User: A phenylalanine on one helix of MJ1642, an uncharacterized protein from Methanocaldococcus jannaschii, sits in the middle of the site covered by my 83-residue minibinder.

Target: MEELGRNVDVSIFRILRFMNLRKYIGIDNEMLMYYFGKELSKNLNFKNFKELSNFYKEYKLGRIEMVSENPIKIRIYDCISCSGLPDVGKPLCHFEAGFLAGYIENVFNKKCYIIETHCWGLGNKFCQFEVRLVDNKKSENCFASSGDCNGYFGKNRTKKL

Starting binder: NPVEKDFFKQVDKVVEESGQDPAVKAVGEVAKKVFKSAAKYIIDNADDDETDDDIEEKLLIAYDFFFAIFQRFADLILEIRNQ

Backbone model:
């Protein structure tokens, strides 16, 4: 028997991604998902990666692993946002990017720059993020005139490292 | 504004119905904060020719988006609690 909550959760998250909010309200749904994820992880205030990993397991968000600590690389298998989706030429896991960024900023007490380097939407079979710390600790407002969430949505974030 | 007030009221109702579950409450406070930020952006960036009704329509679209996310997390939390 399928787990009712997991199958329903996946469908709803993915349906919300297809809404074209930019057309209707001038704000990308991706920005909203990133900001929501970031504020949630900041509020939850995990003290270490084990607590974060336990949260992912408990709420069936995927299976999360720390692949490298320097540079910080984090991988998610069976990601709630993108697992099983086709290659659409772009990363899709904006909630997870925000969630991880908020976690990293809390633990390190620094701003960070995060990109998703592997995603089902890019043709991979897992999601992976690379995170870099930044010394500037400004309050983030994703909906400020720049609209880039500390550079996350800026065009420069799509450049290869 | 009335849309934001109603959003907060409906989030509080879900938190109350959860029995003040700490995780549902935490997600609810995040939802309020994110909605308030999005609402401010929509109002501050309204075109000069947008009416109050046009702005309200945008606010209701953001309302539906954030409430759907919040409600889904609340349902998931409570489902897990009942396991």
């Amino acid at each position: 028997m399928e787990e009712l909550g997991r199958n329903v959760d996946v469908s709803i998250f993915r349906i919300l991604r297809f809404m074209n909010l930019r057309k209707y309200i001038g704000i990308d749904n991706e920005m909203l998902m990133y900001y929501f994820g970031k504020e949630l992880s900041k509020n939850l205030n995990f003290k270490n990666f084990k607590e974060l990993s336990n949260f992912y397991k408990e709420y069936k968000l995927g299976r999360i692993e720390m692949v490298s600590e320097n540079p910080i690389k984090i991988r998610i298998y069976d990601c709630i946002s993108c697992s099983g989706l086709p290659d659409v030429g772009k990363p899709l896991c904006h909630f997870e990017a925000g969630f991880l960024a908020g976690y990293i900023e809390n633990v390190f007490n620094k701003k960070c720059y995060i990109i998703e380097t592997h995603c089902w939407g890019l043709g991979n079979k897992f999601c992976q993020f690379e995170v870099r710390l930044v010394d500037n600790k400004k309050s983030e407002n994703c909906f400020a005139s720049s609209g880039d969430c500390n550079g996350y949505f800026g065009k420069n974030r799509t450049k290869k490292l | 504004n009335p849309v934001e007030k109603d959003f907060f009221k409906q989030v509080d109702k879900v938190v109350e119905e959860s029995g003040q579950d700490p995780a549902v409450k935490a997600v609810g406070e995040v939802a309020k904060k994110v909605f308030k930020s999005a609402a401010k952006y929509i109002i501050d960036n309204a075109d000069d020719d947008e009416t109050d009704d046009d702005i309200e329509e945008k606010l209701l679209i953001a309302y539906d988006f954030f409430f759907a996310i919040f409600q889904r997390f609340a349902d998931l939390i409570l489902e897990i609690r009942n396991q």

What surrounds that residue?

Model: That is target F36, enclosed by V27, V30, A31 and V34 from binder helix 2 and by F66 and I69 from helix 3. All structures and binding outcomes here are computed predictions, not measurements. Each step is compared with the baseline, the best design up to that point.

User: Is the variant with K58D and F65I worth pursuing for binding?

Model: No, it is predicted to bind far worse. On helix 3, binder K58 lies against target Y24 and I25, while F65 nestles among target L16, L21, N29, L32 and M33. The variant has no reliable placement, so its contacts are unknown. Isoleucine may underfill the ring's pocket, and aspartate may suit the nonpolar neighbours poorly, but the effects cannot be separated. The baseline stays.

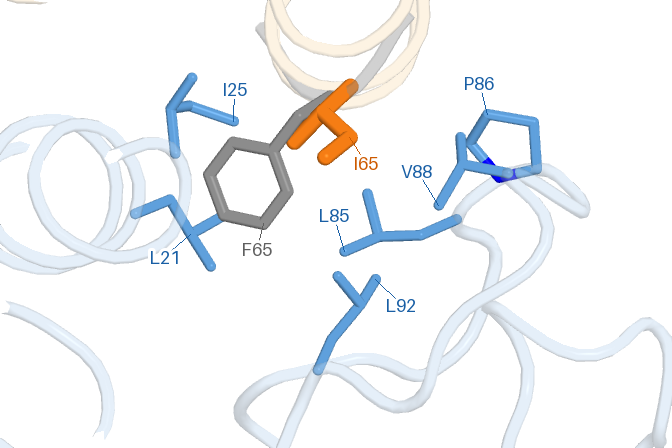
F65I, with the old binder laid onto the new pose, showing the old side chain in gray, the new one in orange, and target L21, I25, L85, P86, V88 and L92 in blue. Dashes in these pictures mark polar contacts in a single prediction; the text counts only contacts that most of the models share.

User: Would S37V with R81N hurt the binder's grip?

Model: Yes, predicted binding weakens, so neither replacement is kept. Binder S37, on helix 2, hydrogen-bonds to target Y35, whereas R81, on helix 3, only grazes target E58 and Y59. Valine cannot form that side-chain bond, which is a plausible cause, although the new complex is too uncertain to confirm it.

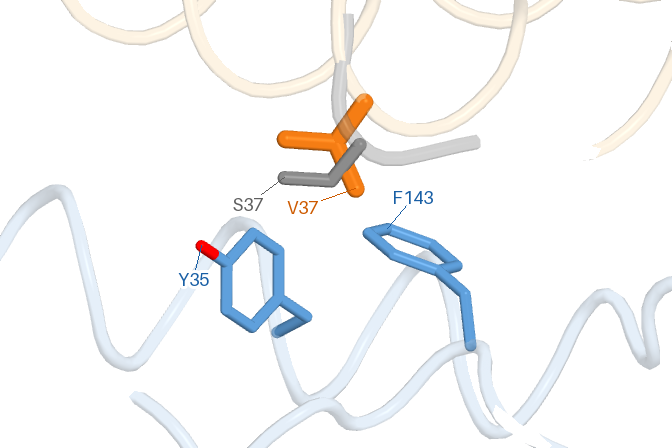
S37V beside target Y35 and F143.

User: If the binder carried F73W and L76Y, would binding get stronger?

Model: Yes, much stronger in the prediction. Both sit on helix 3. Binder F73 touches target F95, and the larger tryptophan also reaches F13 and L61. Binder L76 hardly meets target Y59, but tyrosine lies against target V8, F13, Y59 and I80 and hydrogen-bonds to the backbone of Y59 and K60. Together they probably bury more of this hydrophobic patch. Both enter the baseline.

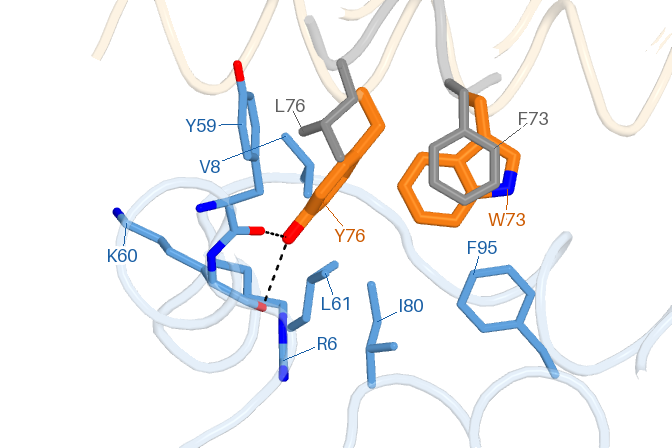
L76Y and F73W among target V8, Y59, K60, L61, I80 and F95.

User: Is F66Y with R72Y worth pursuing?

Model: Not for binding, which is predicted to be about unchanged. On helix 3, binder Y66 keeps the contact with target L32, bonds to its backbone and adds F36. Binder R72 bonds to the backbone of target D9 and touches I12 and F13; tyrosine instead meets target V8, V10, F13 and I80. Meanwhile binder V27 loses target F36 and L40, so gains and losses may cancel. Neither replacement stays.

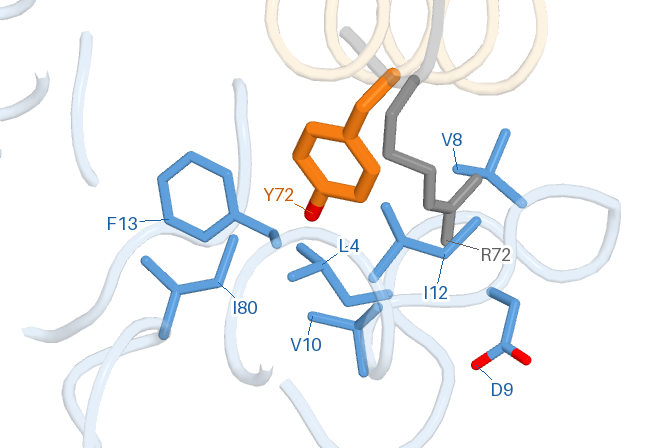
R72Y with target V8, D9, V10, I12, F13 and I80.

User: Would F65I with I80H hurt the grip?

Model: Yes, modelled binding weakens sharply. Binder F65 touches target L16, M19, L21, N29 and L32, while isoleucine reaches only L16. Near the end of helix 3, histidine at binder position 80 keeps target K60 but loses Y59. Both variants containing F65I fare badly, which suggests that this pocket needs the large ring, though neither tests it alone. The baseline holds.

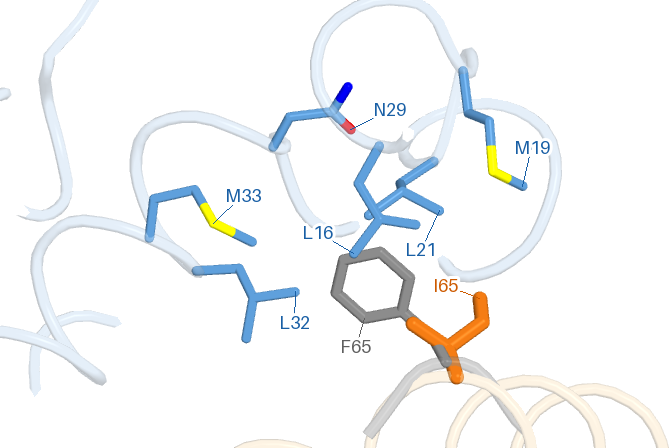
F65I among target L16, M19, L21, N29, L32 and M33.

User: With F66L and R72F, would binding get stronger?

Model: Yes, it is predicted to get far stronger, and both are carried forward. Binder L66 touches target F36 as well as L32, where the baseline's phenylalanine meets only L32. Binder F72 trades arginine's backbone bond to target D9 for a nonpolar patch of target V8, V10, F13 and I80. The earlier tyrosine pair reaches the same residues without benefit, so perhaps its hydroxyls are costly to bury, or leucine fits position 66 better.

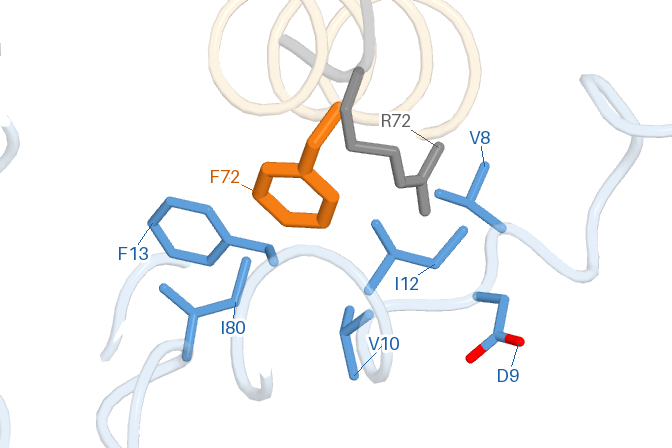
R72F with target V8, D9, V10, I12, F13 and I80.

User: Is the V30T and I80A variant worth pursuing?

Model: Not for binding; the prediction is about level. On helix 2, binder T30 retains valine's contacts with target F36, E39 and L40 but loses N43, which now bonds to the backbone of binder A26. Binder A80 keeps target Y59 and loses K60. Threonine's similar shape probably preserves the fit, and position 80 seems not to need bulk. The baseline is unchanged.

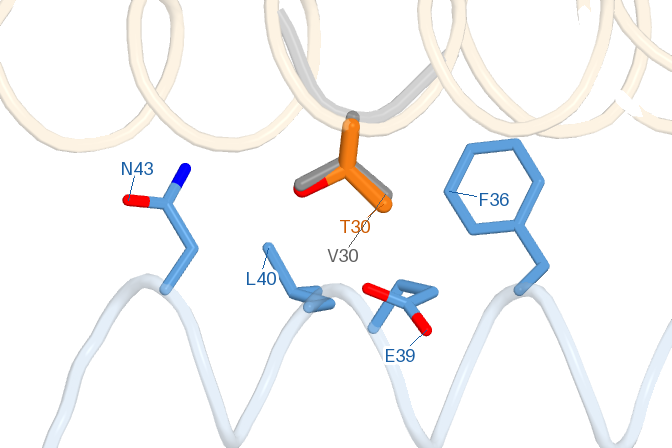
V30T beside target F36, E39, L40 and N43.

User: Would V34W with K58L hurt the grip?

Model: Yes, severely, according to the prediction. Binder V34, on helix 2, sits against target Y35 and F36, and K58 rests on target I25. The variant settles into no dependable arrangement. Tryptophan may be too large for the space between the helices, but losing lysine could also matter. Both are dropped.

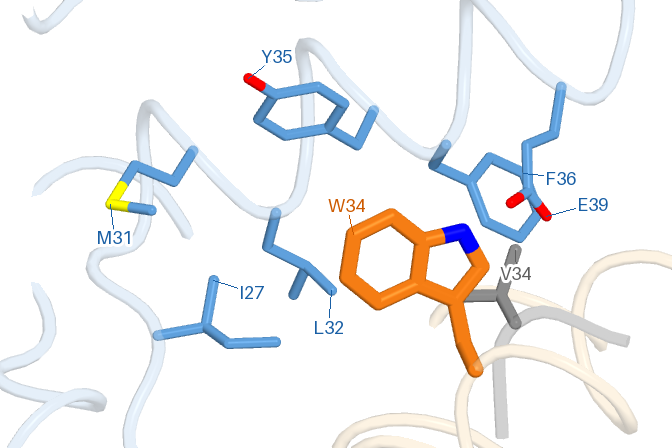
V34W with target I27, M31, L32, Y35, F36 and E39.

User: If the binder carried Y76R and I80K, would it bind more strongly?

Model: No, computed binding stays about the same, as does the baseline. Binder R76 still touches target Y59 but gives up tyrosine's backbone bonds and its contacts with target L61 and I80. Binder K80 meets target E58 and Y59 in place of Y59 and K60. Positive charge near E58 might compensate, but the contacts do not really explain why so little changes.

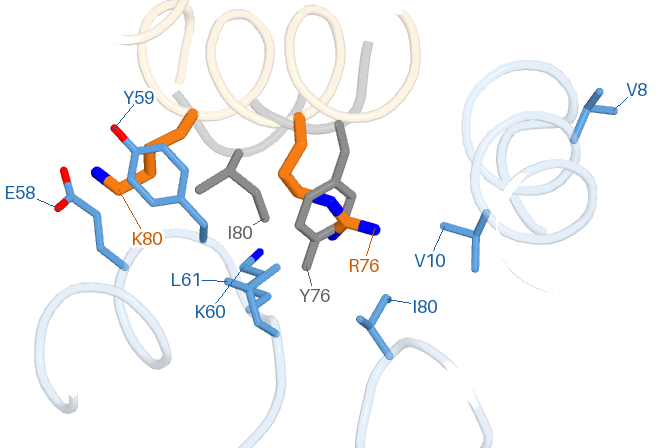
Y76R and I80K near target E58, Y59, K60, L61 and I80.

User: Is a variant combining L66W, W73L and Q83Y worth pursuing?

Model: No, it is expected to bind far worse and is set aside. Binder L73 touches target F36, abandoning tryptophan's contacts with F13, L61 and F95. Binder W66 meets the same target L32 and F36 as leucine, while binder A31 loses F36, possibly through crowding. At the binder's tail, Y83 exchanges a hydrogen bond to target K60 for contact with M1. Misplaced bulk is a reasonable reading, with no single replacement provably responsible.

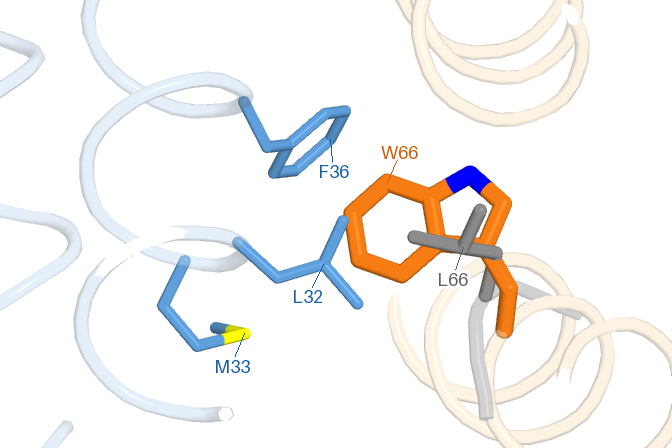
L66W beside target L32, M33 and F36.

User: Would N45S with Y76F hurt the grip?

Model: No, predicted binding holds steady. Binder position 45, on helix 2, makes no lasting target contact either way. Binder F76 loses the backbone bonds to target Y59 and K60 but lies against both, along with target V8, L61 and I80. The hydroxyl therefore looks dispensable. The baseline keeps N45 and Y76.

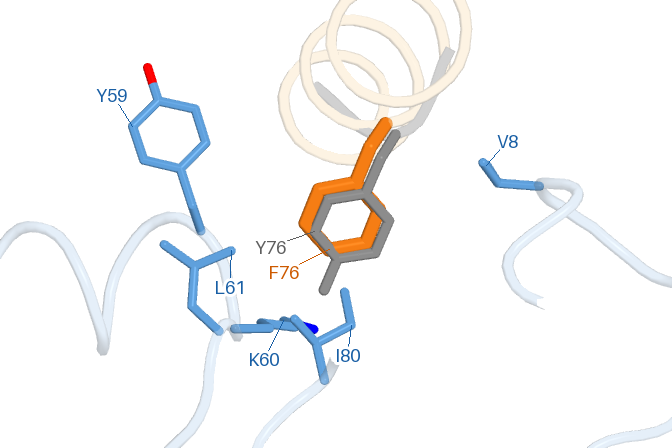
Y76F among target V8, Y59, K60, L61 and I80.

User: With W73F and D75G, would binding get stronger?

Model: No, it is modelled as about the same. Binder F73 keeps target F13 and F95 while losing L61. Nearby on helix 3, D75 rests on target V8, whereas glycine only brushes R6 and V8. The smaller aromatic ring apparently suffices with binder F72 and Y76 present. Neither replacement is adopted.

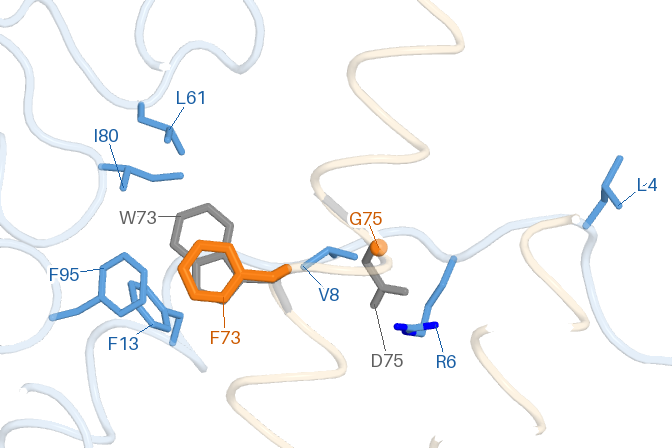
W73F and D75G with target R6, V8, F13, L61 and F95.

User: Is the E29K, V30T and S37D variant worth pursuing?

Model: Yes, though it is predicted to bind only slightly better. All three lie on helix 2. Binder K29 reaches target N43, where glutamate has no stable contact. T30 keeps valine's packing against target F36, E39 and L40 and hydrogen-bonds to N43. D37 preserves serine's bond to target Y35 and adds F143. The salt bridge from binder K33 to target E39 is lost, which may limit the gain. The three join the baseline together.

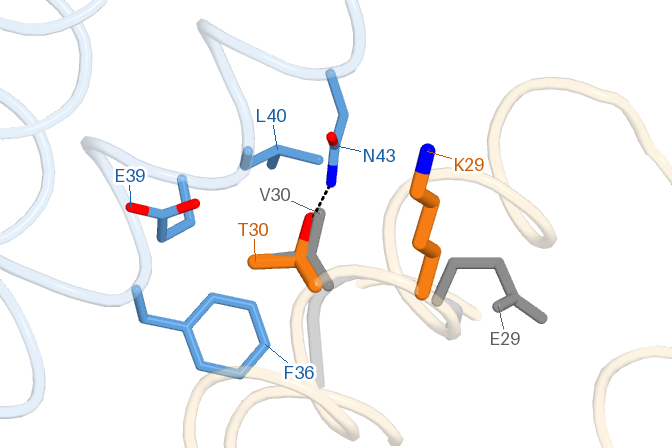
V30T and E29K beside target F36, E39, L40 and N43.

User: Would S18Q with E79Y hurt the grip?

Model: No, binding is expected to stay level. Binder position 18, on helix 1, has no persistent target contact before or after. On helix 3, E79 touches target V8 and bonds to its backbone; tyrosine bonds to the backbone of L4 instead and touches L4, G5 and V8. Extra contact at this edge seems to add little, and the baseline stands.

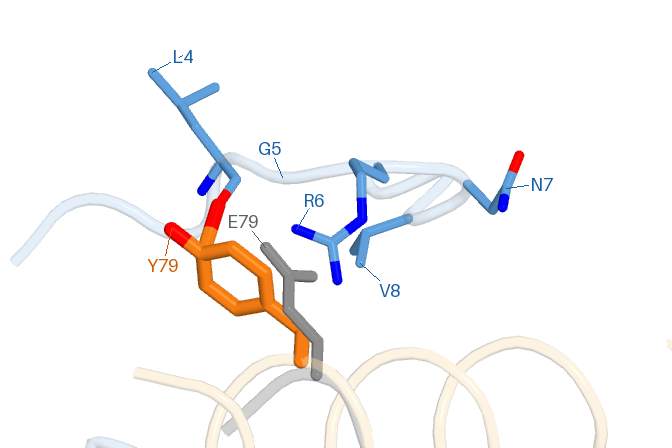
E79Y along target L4, G5, R6, N7 and V8.

User: If the binder carried T30W and E79L, would binding get stronger?

Model: No, it is predicted to weaken greatly, so neither is kept. Binder T30 fits against target F36, E39 and L40 and bonds to N43, while E79 bonds to the backbone of target V8. No trustworthy pose emerges for the variant. Since valine and threonine both fit position 30, tryptophan probably crowds it, though leucine's inability to form the bond at 79 may contribute.

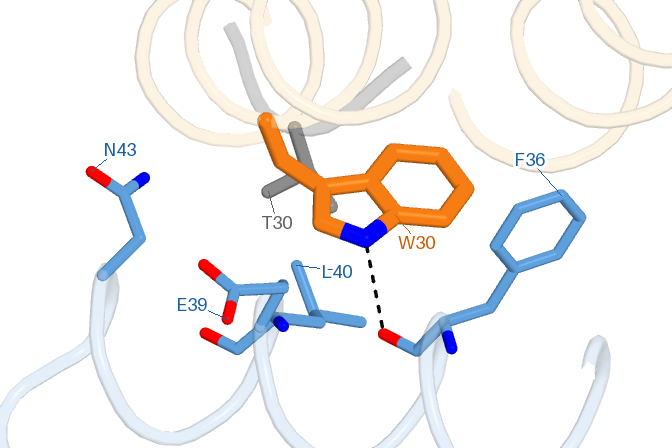
T30W beside target F36, E39, L40 and N43.

User: Which design ranks highest overall?

Model: The one carrying E29K, V30T, S37D, F66L, R72F, F73W and L76Y, which is predicted to bind far better than the start, with a confidently modelled interface.

Its sequence: NPVEKDFFKQVDKVVEESGQDPAVKAVGKTAKKVFKDAAKYIIDNADDDETDDDIEEKLLIAYDFLFAIFQFWADYILEIRNQ

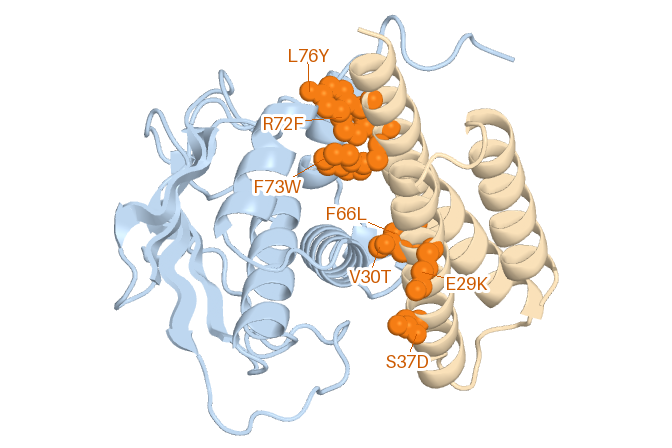
The whole final complex, with the target pale blue, the binder pale orange and the side chains that differ from the start as orange spheres.

User: What does this target want from a binder?

Model: The predictions favor a broad hydrophobic face on binder helix 3: F65 in the pocket around target L16, L21 and M33, leucine at 66 against target L32 and F36, and aromatic rings at 72 and 73 around target F13. Tyrosine or phenylalanine suits 76 beside target Y59, although arginine is tolerated alongside I80K, and position 80 is forgiving.

On helix 2, they favor compact side chains at 30 and 34 against target F36, and a small hydrogen-bonding residue at 37 for target Y35. They disfavor variants with tryptophan at 30, 34 or 66, a smaller aliphatic residue at 65 or 73, valine at 37, or no lysine at 58. Because the replacements come in groups, each of these preferences remains an inference.